A proline, its rigid ring set in a loop just past the end of a helix, marks this site on a DUF1440 domain-containing protein from Mucilaginibacter. The binder is a helical minibinder of 68 residues. Every structure and binding outcome here is computed, not measured.

Target: MKTKEILAGGITGTTFMTLFSYLISLADGENFSEPERLGQLAGRLIPKLDKQQSQALGWLGHYGVGLLFALVYVELWRRGKLKPDLKTNLWLGGLSGLLAVVVWKATFKMHPLPPSLSFNKYYLQLVPAHLVFAVFAGIGYQILKRTNHVTDHQ

Starting binder: MDIYKYIKANASEEVYDLYKQYQKIRYLRLKKKNPGLKGIDLLIAFYRSMSPESSKEAIEFIEEKLAQ

A model of the two together, with the target as the first chain:
């Protein structure tokens, strides 16, 4: 039960967040895709990985992190501490985005070979990207919850 | 010169890609010399084997490839 909610929220949220960052990347002409940058960092750290293996790892890591965020969101929603509504999810997304900026800054600082990237632009798009994540994670959660509720009463 | 200082001073995607190529060569050499090492242990050994000599080789490899 909890697993399906985490998957619904995490996959939906991560997918739409990634689409948002891709659209920003197209508009700006620079690659701000989080999974592709994760893959690049992994490939630069692990010599045996080819480009395809590095990108696969980046995508798996990206969705893995998204599921971790969704796990926390679902726990907060199920315990009744927060409502899965638009206002709350915008707050969750904003806080998640600020945390993501801190984490990405630390990652680029610690990595021996960080990419050549407009870092400030990357960090600026992370916050709205996580607003998108949180809103769509909430939608995925609520759709699954409504489906289970109807099914249980049938 | 420290290889990380060299990479940062000459930062370009081409220099990063050439360094990756060199690192893979050195990784495969280490694997051949240590057939019992694999996985994380080999990766750790790879990083522990970095030396002033390997840095010099890396810079020479990059500069040779950039020169054509």
């Amino acid at each position: 039960m909890k697993t399906k909610e985490i998957l619904a929220g995490g996959i939906t949220g991560t997918t739409f967040m990634t689409l948002f960052s891709y659209l920003i990347s197209l508009a700006d002409g620079e690659n701000f895709s989080e999974p592709e940058r994760l893959g690049q960092l992994a490939g630069r750290l692990i010599p045996k990985l080819d480009k395809q293996q590095s990108q696969a790892l980046g995508w798996l890591g990206h969705y893995g992190v998204g599921l971790l965020f969704a796990l926390v969101y679902v726990e907060l929603w199920r315990r009744g501490k927060l409502k899965p509504d638009l206002k709350t999810n915008l707050w969750l997304g904003g806080l998640s985005g600020l945390l993501a900026v801190v984490v990405w800054k630390a990652t680029f600082k610690m990595h021996p070979l960080p990419p050549s990237l407009s870092f400030n632009k990357y960090y600026l798009q992370l916050v709205p990207a996580h607003l998108v994540f949180a809103v769509f994670a909430g939608i995925g959660y609520q759709i699954l919850k409504r489906t289970n509720h109807v099914t249980d009463h049938q | 010169m420290d290889i990380y200082k060299y990479i940062k001073a000459n930062a370009s995607e081409e220099v990063y890609d050439l360094y990756k190529q060199y690192q893979k060569i050195r990784y495969l050499r280490l694997k051949k010399k240590n057939p019992g090492l694999k996985g994380i242990d080999l990766l750790i050994a790879f990083y522990r084997s970095m030396s002033p000599e390997s840095s010099k080789e890396a810079i020479e490899f990059i500069e040779e490839k950039l020169a054509q």

That proline is the target's P47. At the start, the binder's second and third helices gather around it, while its first and second helices meet another target loop at P112, L113 and P114. Each mutant is made from the best design so far, called the parent, and compared with it.

Q: What does E13N+K24F, both in helix 2, do to the starting binder?

A: The mutant is predicted to bind worse. Binder E13 makes a salt bridge with target R44 and hydrogen bonds to Q40 and the S116 backbone, whereas binder K24 only grazes the target. The mutant cannot be placed reliably, and neither change can be blamed alone.

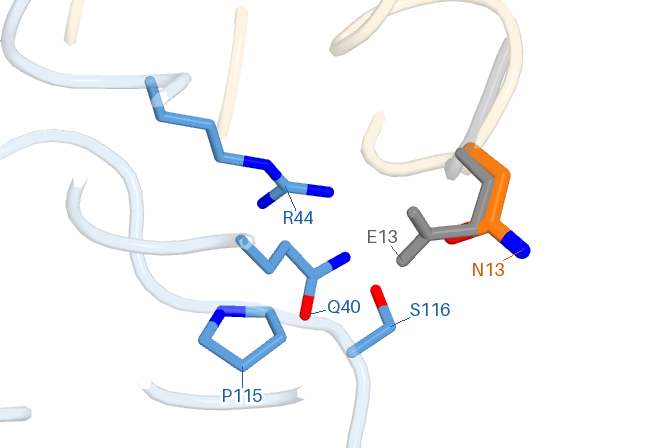
E13N laid onto the parent's pose, with the old side chain gray, the new one orange, and target Q40, R44 and S116 blue. Here and below, any dashes link polar atoms that lie close in one sampled model; only those that persist from model to model count as bonds in the text.

Q: How does Q23M, also in helix 2, fare?

A: It is superior by the score and becomes the parent. Glutamine hardly reaches target P47, but methionine rests against it. A flexible, nonpolar side chain probably suits the proline's hydrocarbon ring better than an amide does.

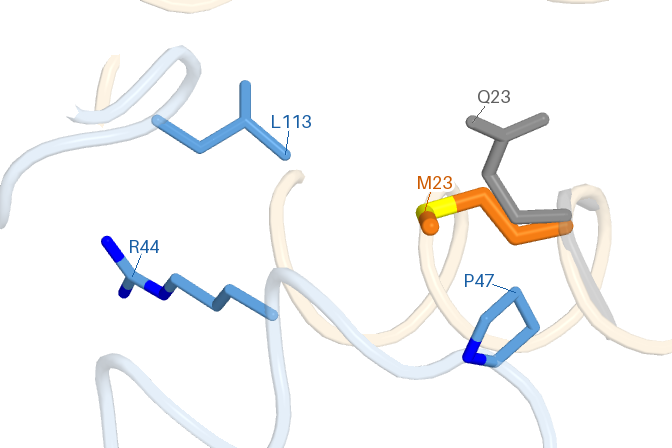
Q23M with target R44, P47 and L113.

Q: What about Y27W, one turn further along?

A: This mutant is predicted to bind better, and the change is kept. Both rings lie against target P47 and K48, so the gain may come from tryptophan covering the same partners with a broader face.

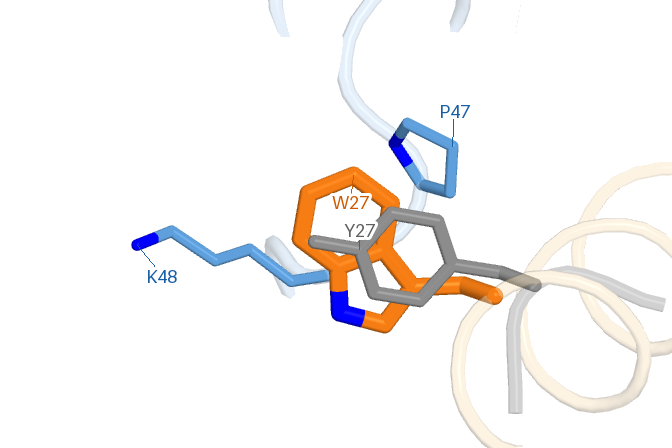
Y27W beside target P47 and K48.

Q: What follows from K20E+F46I, in helices 2 and 3?

A: Binding is far less likely, by the model, and no dependable pose emerges. The parent's K20 hydrogen-bonds to the backbone of target G43, I46, P47 and L49, and its F46 leans on P47. Glutamate cannot donate those bonds, a plausible cause, though the lost ring may also matter.

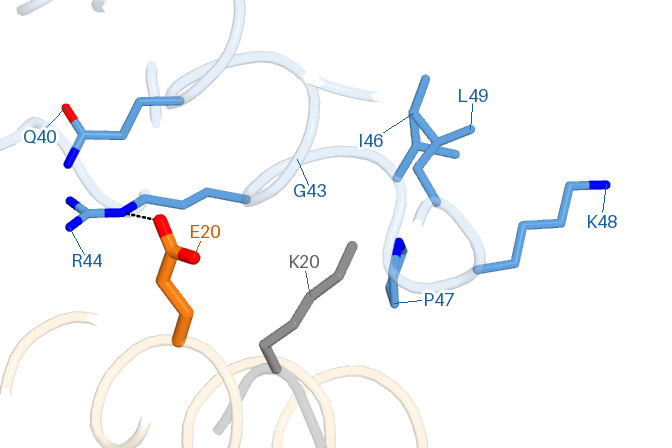
K20E with target G43, I46, P47 and L49.

Q: What happens with Y19I in helix 2?

A: It is far inferior by the score. Tyrosine sits against target L113, and with isoleucine the binder has no convincing placement. The shorter, branched side chain may be unable to reach the leucine.

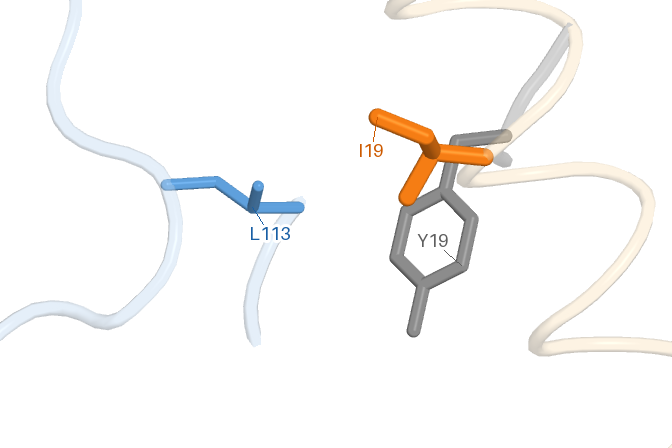
Y19I next to target L113.

Q: And K20I, at the neighboring position?

A: The mutant is predicted to bind far worse, with its pose left uncertain. This time binder K20 is tested alone. Backbone carbonyls at the end of a helix welcome a positively charged donor, which suggests why a nonpolar isoleucine cannot replace lysine there.

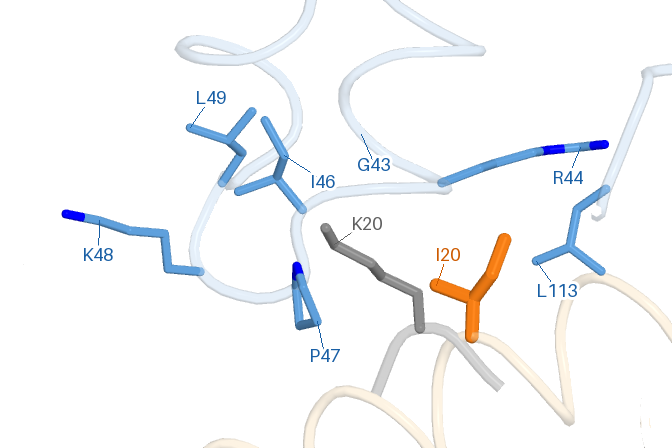
K20I with target G43, I46, P47 and L49.

Q: How does L43H in helix 3 compare with the parent?

A: By the model, it is much less likely to bind. Binder L43 nestles against target I46, while the mutant finds no reliable fit. A polar imidazole is probably a poor partner for that hydrocarbon side chain.

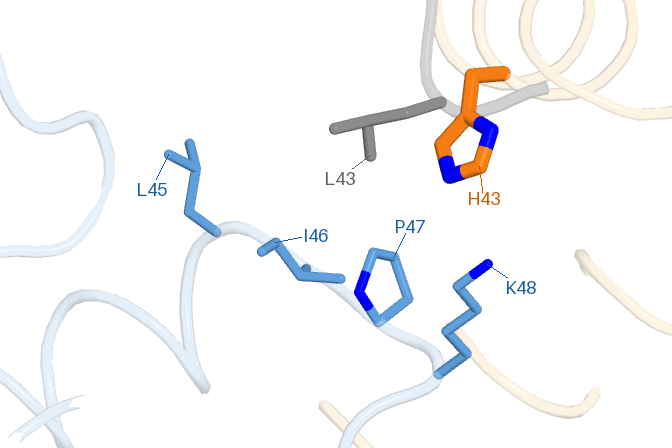
Binder change L43H near target L45, I46 and P47.

Q: What does E13W do, early in helix 2?

A: The score rates it far inferior. Tryptophan cannot keep the salt bridge to target R44, and the complex is no longer predicted with confidence. Lost charge, added bulk or both could be responsible.

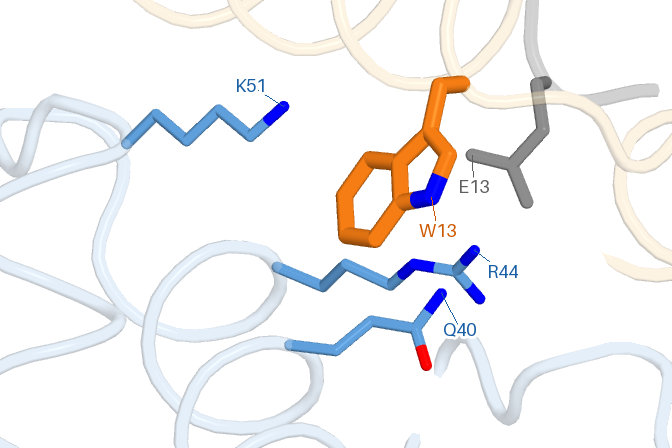
E13W with target Q40, R44 and K51.

Q: What is the effect of M23K?

A: It is predicted to bind far worse. Lysine still touches target P47 and adds a hydrogen bond to the R44 backbone, but binder E13 loses its salt bridge to R44. The new bond apparently does not pay for placing a positive charge beside a proline and an arginine.

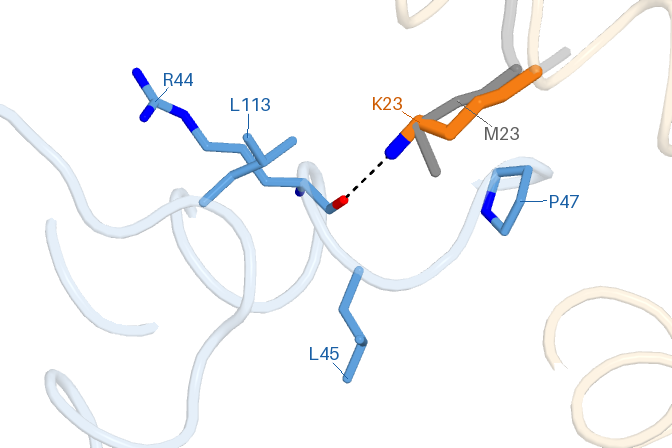
M23K with target R44, L45 and P47.

Q: How does Y16Q in helix 2 turn out?

A: The mutant is inferior by the score. Tyrosine lies against target R44 and L113 and hydrogen-bonds to the P114 backbone. Glutamine keeps all but the L113 contact and adds a hydrogen bond to R44. Binder E13 also gains a bond to the target's S116 backbone, and binder D17 a salt bridge to R44. Covering L113 seems to be worth more than these polar gains.

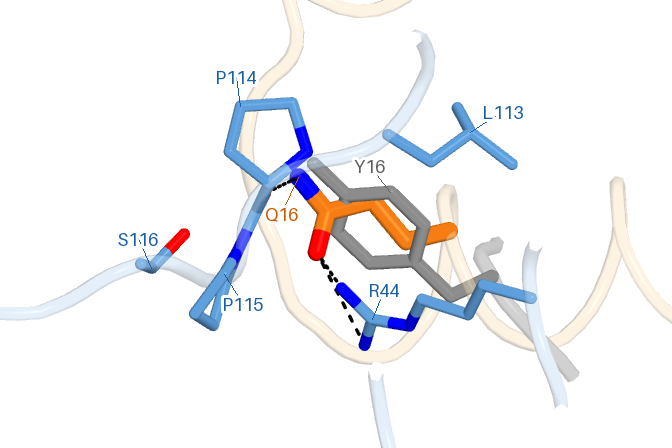
Y16Q among target R44, L113, P114 and S116.

Q: What comes of Y16W+W27N?

A: The pair is far less likely to bind, by the model, and gives no trustworthy pose. One change enlarges the ring that meets target R44 and L113, and the other removes the ring over P47 and K48. Their effects cannot be separated.

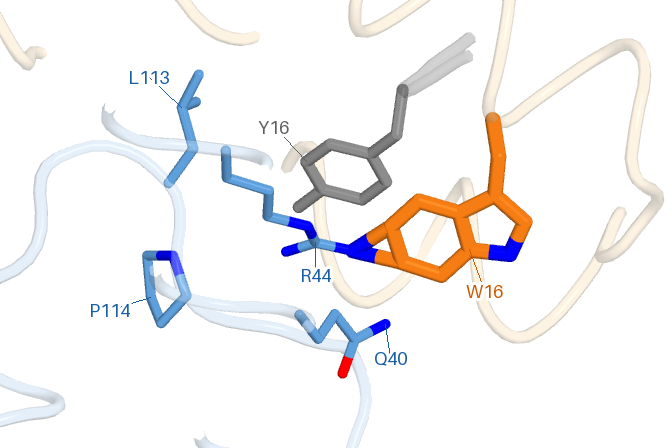
Y16W with target R44, L113 and P114.

Q: What about F46Y in helix 3?

A: It is predicted to bind better and becomes the parent. Either ring rests on target P47, so the contacts do not explain the gain. Binder E13 loses its salt bridge to target R44 here too, suggesting that this bridge is dispensable.

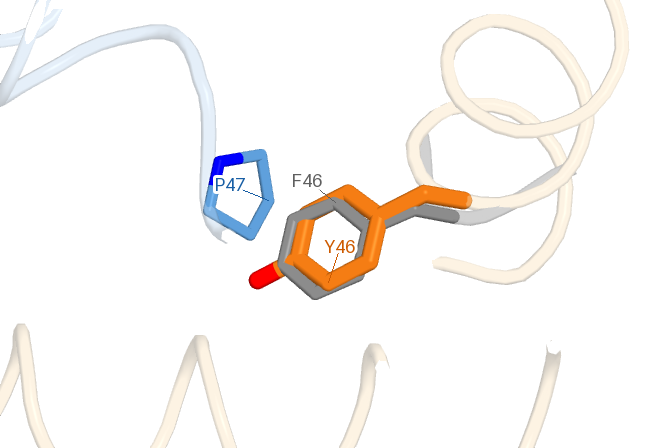
F46Y beside target P47.

Q: Where does W27F stand against this parent?

A: By the score, it is inferior. Phenylalanine still meets target P47 and K48, but, like the original tyrosine, it presumably covers them less fully than tryptophan.

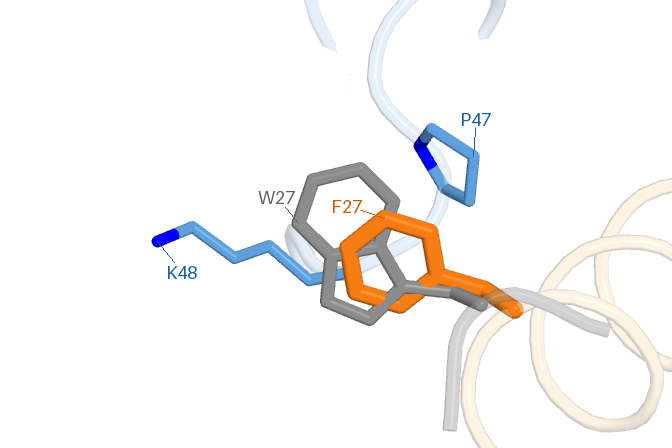
W27F with target P47 and K48.

Q: What does Y16E bring?

A: Binding becomes less likely, by the model. Glutamate stays against target R44, forms a salt bridge with it and hydrogen-bonds to S116, while binder K20 settles onto target G43. As with glutamine, however, the contact with target L113 disappears, which may outweigh the additions.

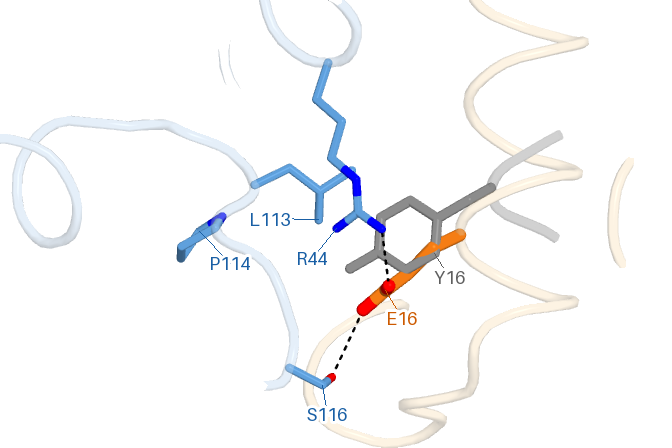
Y16E among target R44, L113 and S116.

Q: How does Y16H+L28A, both in helix 2, fare?

A: The mutant is superior by the score, and both changes carry forward. Histidine keeps a flat ring against target R44 and L113, as tyrosine does, while binder position 28 has no lasting target contact before or after. The contacts do not reveal which change helps.

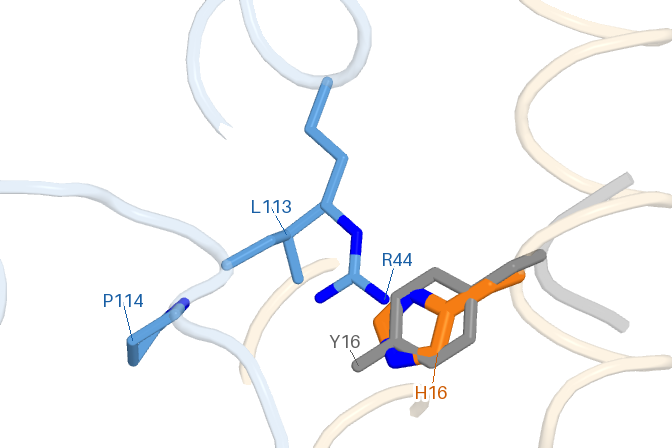
Y16H with target R44, L113 and P114.

Q: What happens with W27L?

A: It is predicted to bind far worse. Leucine touches target P47 but gives up K48. Binder K20 and K24 now press on P47, binder Y46 leaves it, and K20 loses its hydrogen bonds to the target's I46 and P47 backbone. The large ring may therefore help hold its neighbors in register.

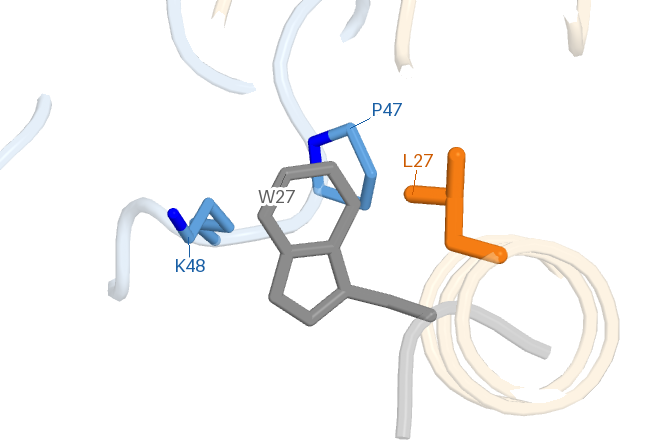
W27L beside target P47 and K48.

Q: And M23E?

A: The model makes this mutant less likely to bind. Glutamate contacts target P47 just as methionine does. With glutamine, lysine and glutamate all trailing methionine, the position appears to prefer a nonpolar side chain.

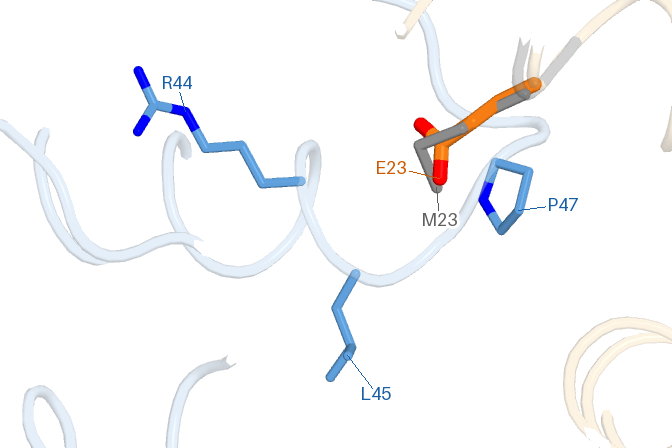
M23E with target R44, L45 and P47.

Q: What results from Y19Q+Y47F, in helices 2 and 3?

A: The mutant is far inferior by the score, and the binder shifts on the target. Its Q19 still touches target L113 and its F47 still touches target L45, but without the hydroxyl the hydrogen bond to the L45 backbone is gone. Either that loss or the missing ring at binder position 19 could contribute.

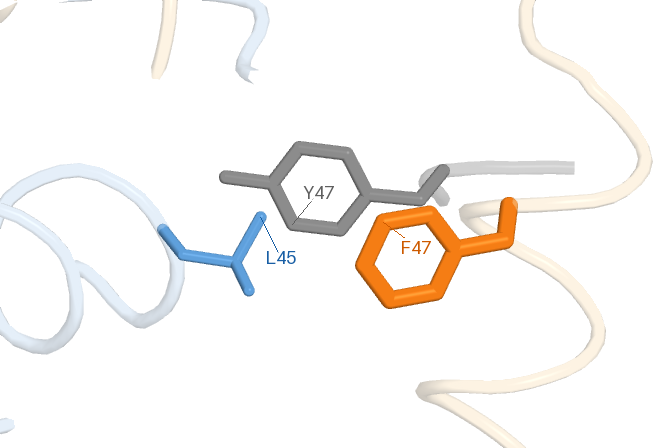
Y47F near target L45, with the parent laid onto the mutant's pose.

Q: What does Y46L do in helix 3?

A: It is predicted to bind far worse. Leucine keeps the contact with target P47, but binder K20 and K24 move against that proline, and K20 loses its bonds to the target's I46 and P47 backbone. The resemblance to W27L suggests that both aromatic rings help align the target loop with the lysine.

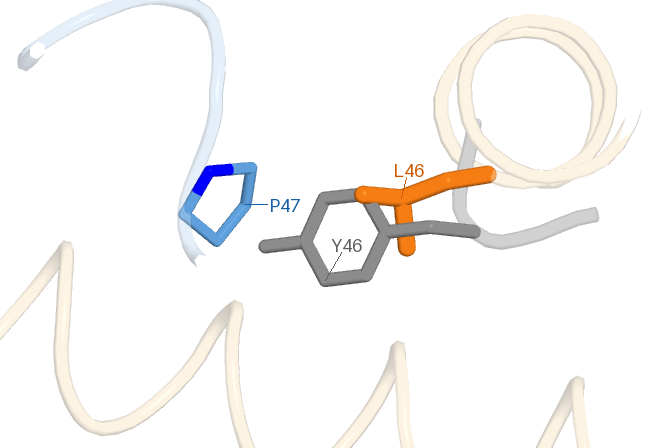
Y46L next to target P47.

The best design overall carries Y16H+Q23M+Y27W+L28A+F46Y. It is predicted to bind far better than the starting binder, with a confidently modelled interface.

Final binder: MDIYKYIKANASEEVHDLYKQYMKIRWARLKKKNPGLKGIDLLIAYYRSMSPESSKEAIEFIEEKLAQ

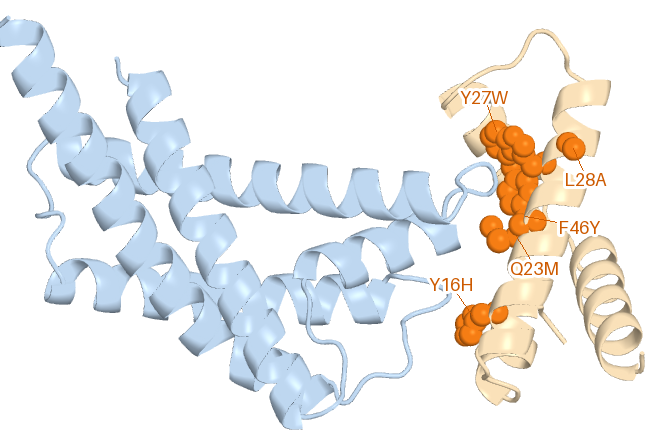
The whole final complex, with the target pale blue, the binder pale orange and the side chains that differ from the start as orange spheres.

The predictions favor a binder that surrounds target P47 with nonpolar surface and hydrogen-bonds to the backbone nearby. On the binder, that means lysine at 20 as the donor, methionine at 23, tryptophan at 27, leucine at 43 and an aromatic ring, preferably tyrosine, at 46. Binder Y47 adds a bond to the target's L45 backbone, though its value is never tested alone. Target L113 is best served by rings at binder positions 16 (histidine or tyrosine) and 19 (tyrosine), alongside the binder's untested Y4 and I7.

The predictions disfavor replacing binder K20, shrinking the side chains at 19, 27 or 46, putting polar residues at 23 or 43, and placing tryptophan at 13. They also advise against trading contact with target L113 for extra hydrogen bonds or salt bridges around R44.